A protein surface that mixes greasy side chains with charged and polar ones sets a binder two competing tasks: to cover the nonpolar parts closely, and to avoid burying polar groups without a partner. Here that surface belongs to an IstB-like ATP-binding domain-containing protein from Deinococci, and the binder is a 65-residue miniprotein. All structures and effects on binding described here are computed predictions, not measurements.

The target sequence is: MEDTKLLRSLSDGQWIQDKRGVIITGPTGVDKAFIGCALAHQACRQGHTAQYAQTGRLLQELTLAKGDGRYLKLLAGLARVQVLILDDWGLDLPTAGGRRILLEILDDRYERASTIITSQFPTTDWHTNLGDPTLADAILDRVLHHAYRIELKGDGLRKKPSRLTAKTPELLE

The binder starts as: SMSREEGIEYAKELLQELKKDNSSETALEFGFAVFKTFFSDGELSDEEEAQFDEFKDEFQELLNQ

Backbone model:
Amino acid sequence: MEDTKLLRSLSDGQWIQDKRGVIITGPTGVDKAFIGCALAHQACRQGHTAQYAQTGRLLQELTLAKGDGRYLKLLAGLARVQVLILDDWGLDLPTAGGRRILLEILDDRYERASTIITSQFPTTDWHTNLGDPTLADAILDRVLHHAYRIELKGDGLRKKPSRLTAKTPELLE
Amino acid sequence: SMSREEGIEYAKELLQELKKDNSSETALEFGFAVFKTFFSDGELSDEEEAQFDEFKDEFQELLNQ
Repeated sequence: MEDTKLLRSLSDGQWIQDKRGVIITGPTGVDKAFIGCALAHQACRQGHTAQYAQTGRLLQELTLAKGDGRYLKLLAGLARVQVLILDDWGLDLPTAGGRRILLEILDDRYERASTIITSQFPTTDWHTNLGDPTLADAILDRVLHHAYRIELKGDGLRKKPSRLTAKTPELLE
Repeated sequence: SMSREEGIEYAKELLQELKKDNSSETALEFGFAVFKTFFSDGELSDEEEAQFDEFKDEFQELLNQ
């Protein structure tokens, strides 16, 4: 039930219509960004808009944008894109301002658009990695609730491609 | 579809494009090209593994700019 439905949802783009996210986790050396890009590229072929962002860099850009008056325009753009990749989630502990910006991005997108999150950390580490318990609760409530979860295993591509729960071969077409 | 060698050549072209214009659209296309080329069936040769590692390093470097 769940496996077959998950595979079909990711393959046919239903997750985007359902405004659900995708969380891709796995150890260092597994290329979650490339899988996220493949999912987003497939969405573009299906007529959706997509944007890639490295999470830490995005938060830095938005912090600077508060100082130069571009913040609301950038935030509105992030809210409108149908598929947003937030790559390298949890790599660095965000600042207090960064946590609030992250919550604002995710709140604007919650149940309105689909977000792909990639992280080397399992989701069980994310509360601690965010640093502030109250903001972490709010952020994770928006991220985890409706997300499909793909956990990559293994040593990366050198020996054999990692197998995904949501079959990856559909994205090679 | 493309052979792995053809996929590598296409990814190299996109990487050059990405270096000139670090756009989201080019990054998405590059990520997809690398995925399609290296996540297919079959073992990678030592040379192909080195090329994949180079694409990873180059992509990470560009994203940190």

Each mutant is compared with the template, meaning the best design so far. Replacements are always in the binder, and the residues they touch are the target's. The starting design cannot be placed on the target with confidence.

The first mutant is F38Y, in helix 2, where the original phenylalanine has no contacts that can be assigned. It is predicted to be advantageous and becomes the template. The binder now has a pose, yet Y38 has no lasting partner on the target, so contacts do not explain the gain.

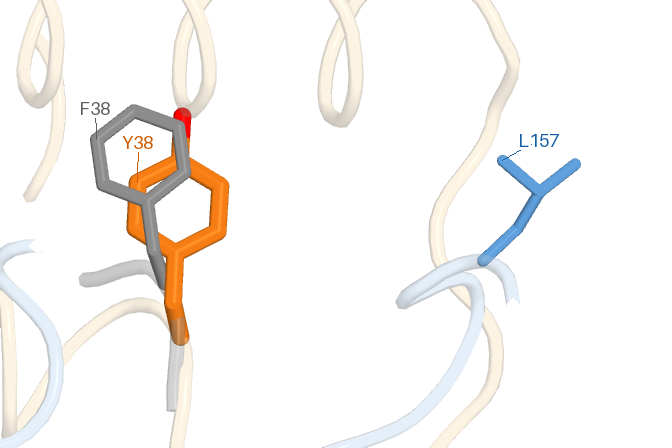
F38Y near target L157, with the old side chain in gray, the new one in orange and the target in blue. The close-ups each come from a single predicted structure, whose polar contacts are dashed; some don't hold up in repeat predictions, and the text doesn't count them.

D41L+E43S removes two loop carboxylates: D41 grazes the target's P161, while E43 has no consistent contact. The pair is expected to reduce affinity greatly, and the pose becomes uncertain. The loop may need its charge or the turn-forming ability of aspartate, but the two replacements cannot be separated.

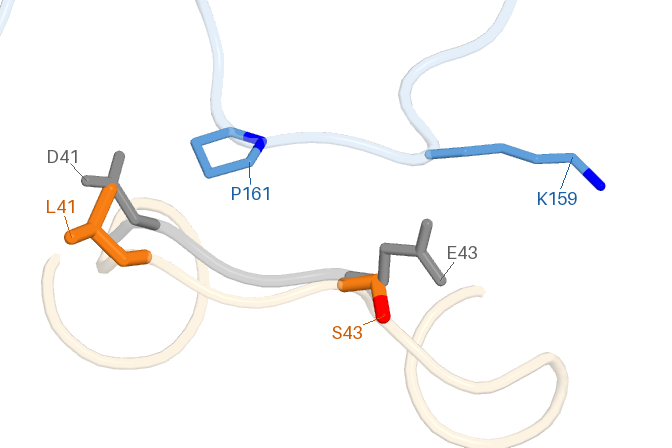
D41L+E43S laid onto the template's pose, with target K159 and P161.

N64Q lengthens an amide at the end of helix 3, where N64 brushes the target's R57. This is predicted to be tolerated, and the template stays. Q64 makes the same light contact, so the extra methylene apparently adds little.

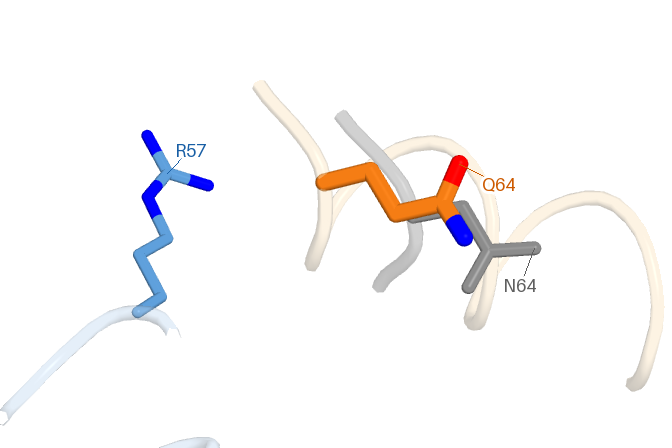
N64Q beside target R57.

F30L+D46E changes a helix 2 ring that lightly touches the target's F34 and a helix 3 aspartate with no regular partner. The mutant is predicted to be severely damaging. No reliable pose remains. Losing the ring could weaken the interface or the binder's own core, though D46E may also contribute.

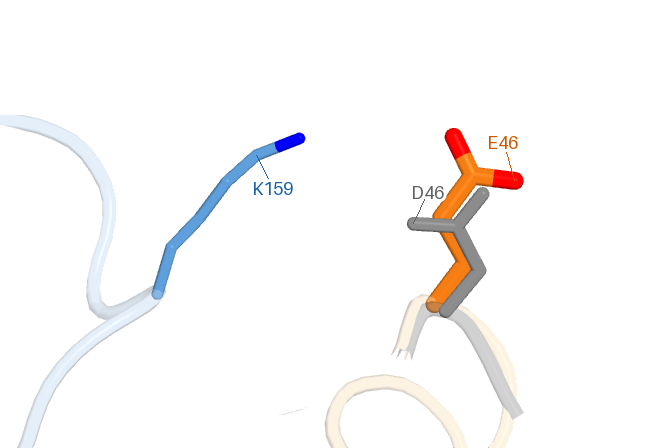
D46E laid onto the template's pose, with target K159.

L28F+F35Y alters two positions in helix 2. L28 rests against the target's C37 and A50, and F35 against its L7, F34, I35 and A38. Affinity is expected to rise greatly, and this mutant becomes the template. F28 keeps the leucine's partners and also reaches A40, H41, C44, Q51 and Y52. Y35 stays against L7, I35 and A38 and hydrogen bonds to the backbone of D3. Elsewhere, binder F30 settles against target F34, binder F59 meets A33, and the backbone of binder N64 bonds to R57. A broad ring plausibly fills space that leucine leaves open, while the hydroxyl suits a polar rim, but the credit belongs to the pair.

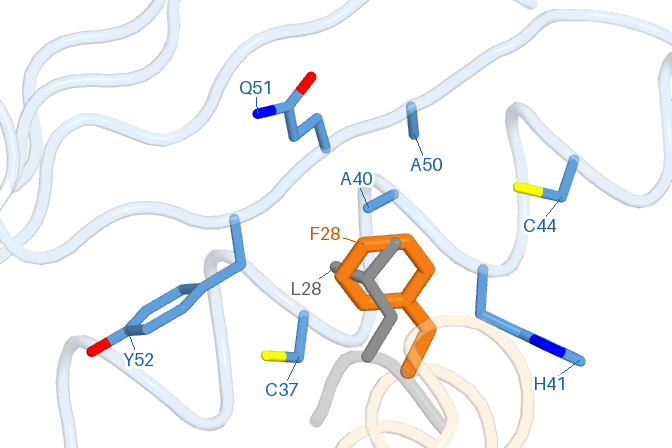
L28F among target C37, A40, H41, C44, A50, Q51 and Y52.

Q60W+L63Y puts large rings into helix 3. Q60 lies against the target's V30, while L63 contacts Y52 and bonds through its backbone to R57. The change is predicted to be highly damaging, leaving no dependable pose. One or both rings may be too bulky for this part of the site.

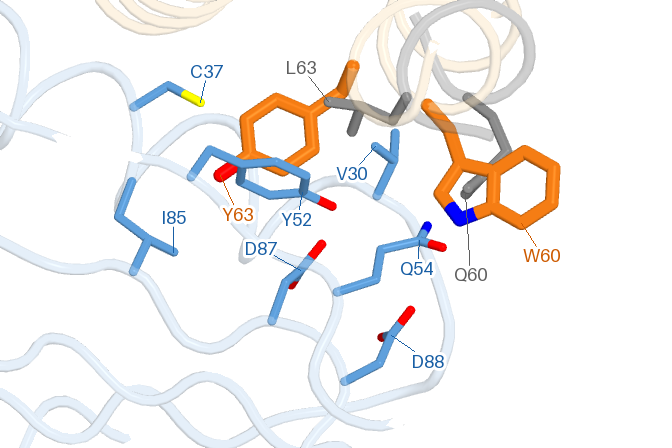
Q60W+L63Y laid onto the template's pose, with target V30, C37, Y52, Q54, I85, D87 and D88.

V34A trims a helix 2 valine that sits against the target's F34. It is expected to reduce affinity sharply. The binder can no longer be placed with confidence, which suggests that valine's two methyl groups supply important packing against the aromatic ring.

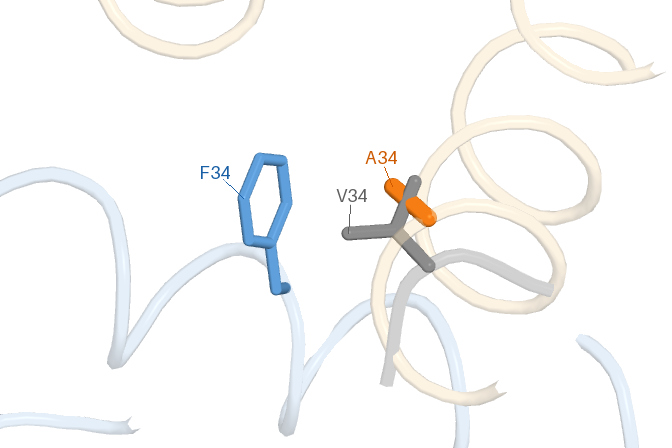
V34A next to target F34.

F39K replaces a phenylalanine just past helix 2 that contacts the target's D3, I35, L157 and L164. The predicted damage is large. K39 only skims L157 and E170, and the pose shifts: binder F32 loses Q42, Y35 trades L7 for L157, and L63 loses its backbone bond to R57. A flexible, charged chain is probably a poor substitute for a ring among mostly nonpolar neighbors.

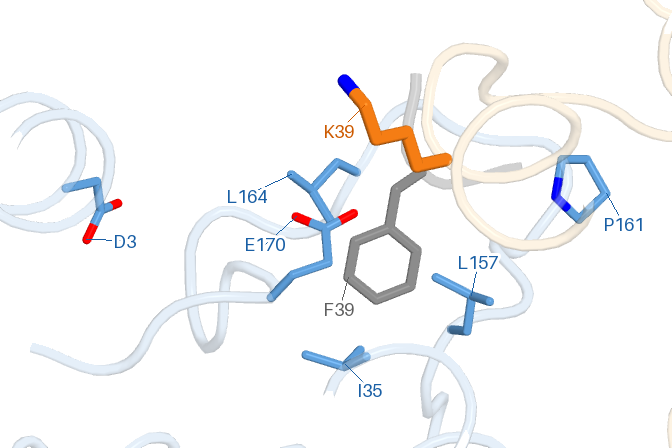
F39K with target D3, I35, L157, P161, L164 and E170.

Y38L returns to position 38, where the tyrosine still has no persistent target contact. The replacement is predicted to be strongly damaging. Leucine finds no partner either, but the pose moves and binder F39 leaves the target's I35. Direct contacts offer no explanation; tyrosine may help shape the end of helix 2.

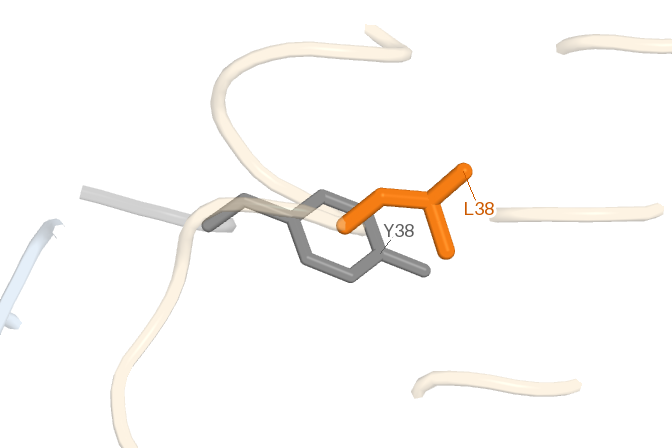
Y38L, with no target residue close enough to draw.

D41L+L63V alters D41, now against the target's M1, and L63, with its Y52 contact and backbone bond to R57. This mutant is expected to reduce affinity substantially. L41 has no stable contact, and V63 keeps Y52 but loses the R57 bond. The shifted pose gains some contacts, but binder F32, Y35 and F59 part from Q42, L7 and V30, respectively. Valine's shorter reach and poorer fit in helices could matter, although D41L has now featured in two unfavorable pairs.

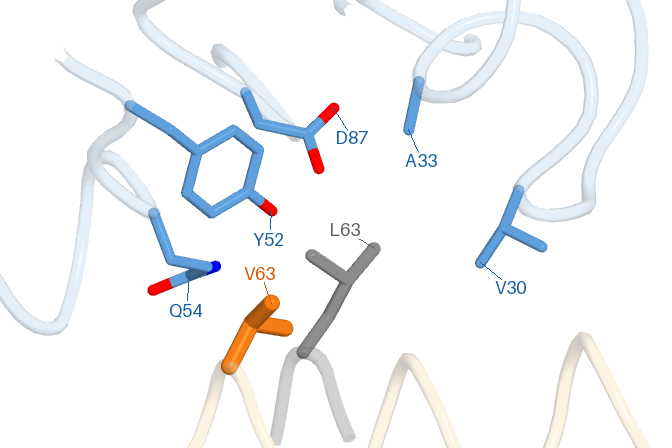
L63V with target V30, A33, Y52, Q54 and D87.

S24D adds a carboxylate at the start of helix 2, where serine has no steady partner. It is expected to enhance affinity and is carried into the template. D24 lies against the target's Y52 and hydrogen bonds to its backbone, while binder F28 gains I85 and the backbone of Q65 bonds to R57. Aspartate probably accepts a bond from an exposed strand NH, and its charge also suits a helix's first turn.

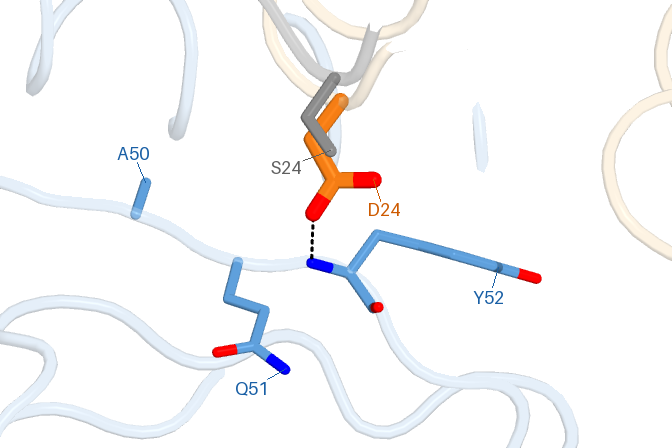
S24D beside target A50, Q51 and Y52.

A27K+F32Y changes two more helix 2 residues. A27 just reaches the target's C37, and F32 contacts L7, A38, H41 and Q42. The pair is predicted to be advantageous and gives the next template. K27 lies against Y52, Y32 keeps A38, H41 and Q42 but not L7, and binder D24 gains Q51. Lysine's methylenes may cover the tyrosine ring, and a hydroxyl may suit the polar H41 and Q42, though neither replacement is tested alone.

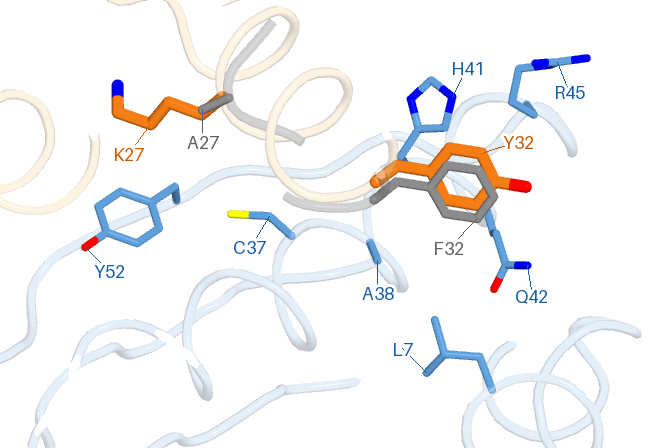
A27K+F32Y with target L7, C37, A38, H41, Q42, R45 and Y52.

D24S+K27A restores two starting residues, replacing D24, which touches the target's Q51 and Y52, and K27, which also touches Y52. It is expected to reduce affinity. S24 has no regular partner and A27 merely brushes C37. Despite some gains elsewhere, the backbone bond from binder L63 to Q54 disappears, as does Y35's bond to D3. This supports a joint role for D24 and K27 in holding the strand.

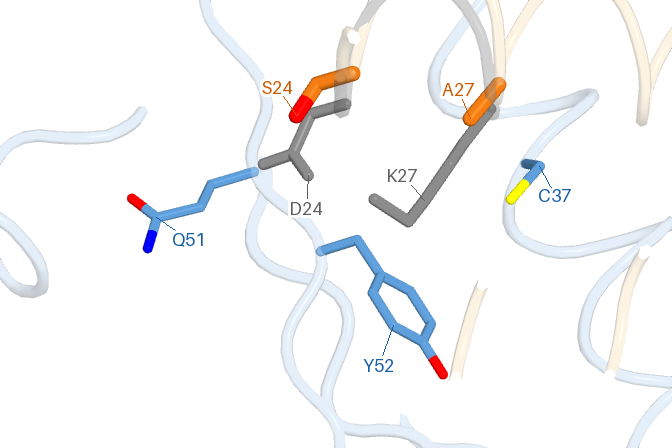
D24S+K27A with target C37, Q51 and Y52.

S23T adds a methyl group to a loop serine that makes no sustained target contact. It is predicted to be tolerated, leaving the template unchanged. T23 is likewise unengaged, as expected outside the interface.

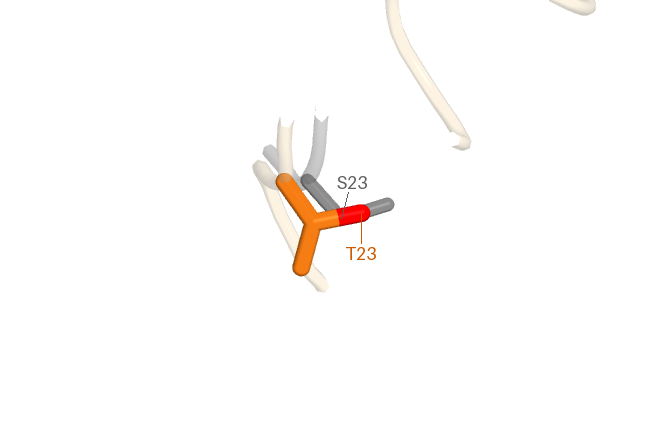
S23T, with no target residue near enough to show.

Y38L+Q60K replaces Y38, whose backbone now bonds to the target's R163, and Q60, which grazes G29, V30 and Q54. The mutant is predicted to be damaging. Neither new residue holds a target contact, and binder L63 loses its bond to Q54. Y38L was unfavorable alone and could account for this, so lysine's effect remains unknown.

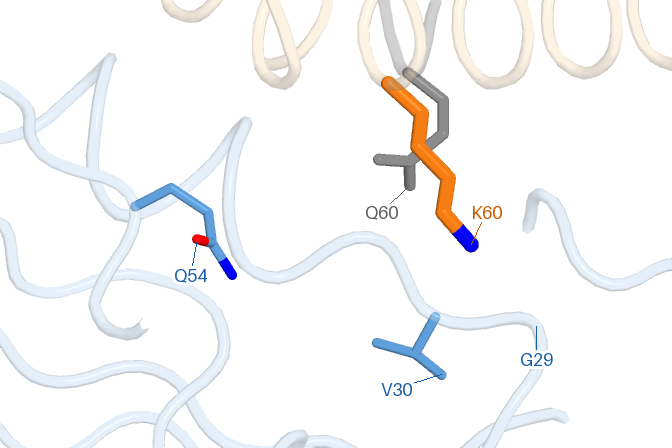
Q60K near target G29, V30 and Q54.

V34H puts an imidazole in place of the valine against the target's F34. A large drop in affinity is expected. H34 still touches that ring, but binder Y35 loses its bond to D3 and F59 loses V30. With alanine also unfavorable, the position seems to need a compact, nonpolar side chain with enough bulk to fill the space.

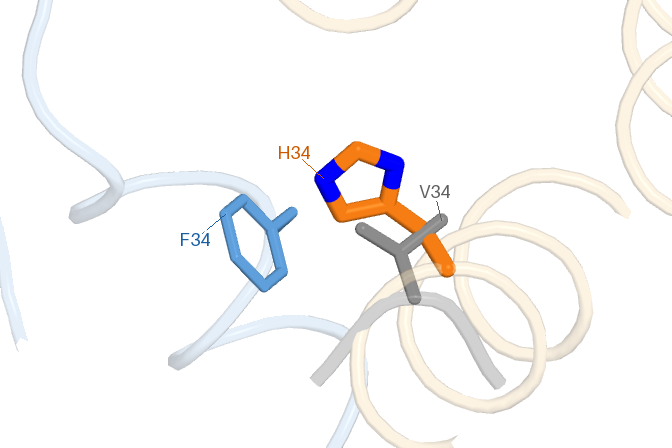
V34H against target F34.

The best design is the template reached with A27K+F32Y, carrying S24D+A27K+L28F+F32Y+F35Y+F38Y. It has a confidently modelled interface and is predicted to bind far better than the start.

Its sequence is: SMSREEGIEYAKELLQELKKDNSDETKFEFGYAVYKTYFSDGELSDEEEAQFDEFKDEFQELLNQ

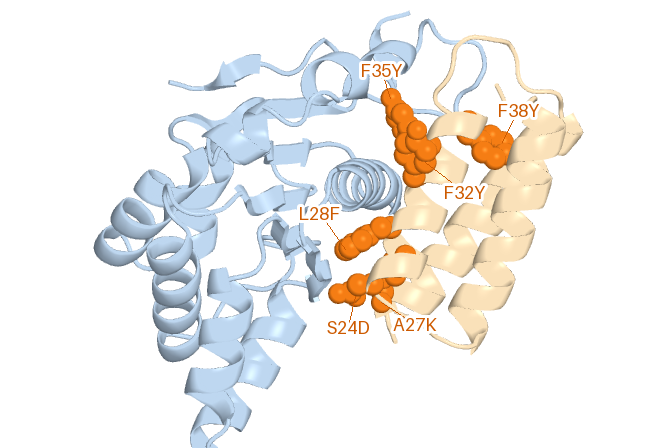
The final complex, with the target in pale blue, the binder in pale orange and side chains that differ from the start as orange spheres.

The predictions favor a binder whose helix 2 lays aromatic side chains along the target: phenylalanine at 28, between the C37–C44 helical stretch and the A50–Y52 strand, and tyrosines at 32 and 35, where nonpolar surface meets polar groups. These were each introduced in pairs, so their separate worth is uncertain. They also favor valine at 34 against target F34, phenylalanine at 39, and tyrosine at 38, whose role appears indirect. At the strand, aspartate at 24 supplies a hydrogen bond, with lysine at 27 alongside. Binder F52, F59 and L63 add nonpolar contacts from helix 3, K56 forms a salt bridge with target D31, and backbone bonds secure R57 and R163.

The predictions argue against alanine or histidine at 34, leucine at 38 and lysine at 39. On the evidence of paired replacements only, they also discourage stripping the loop's acids, shrinking F30 or L63, and putting large rings at 60 and 63. Conservative changes at 23 and 64 are expected to matter little.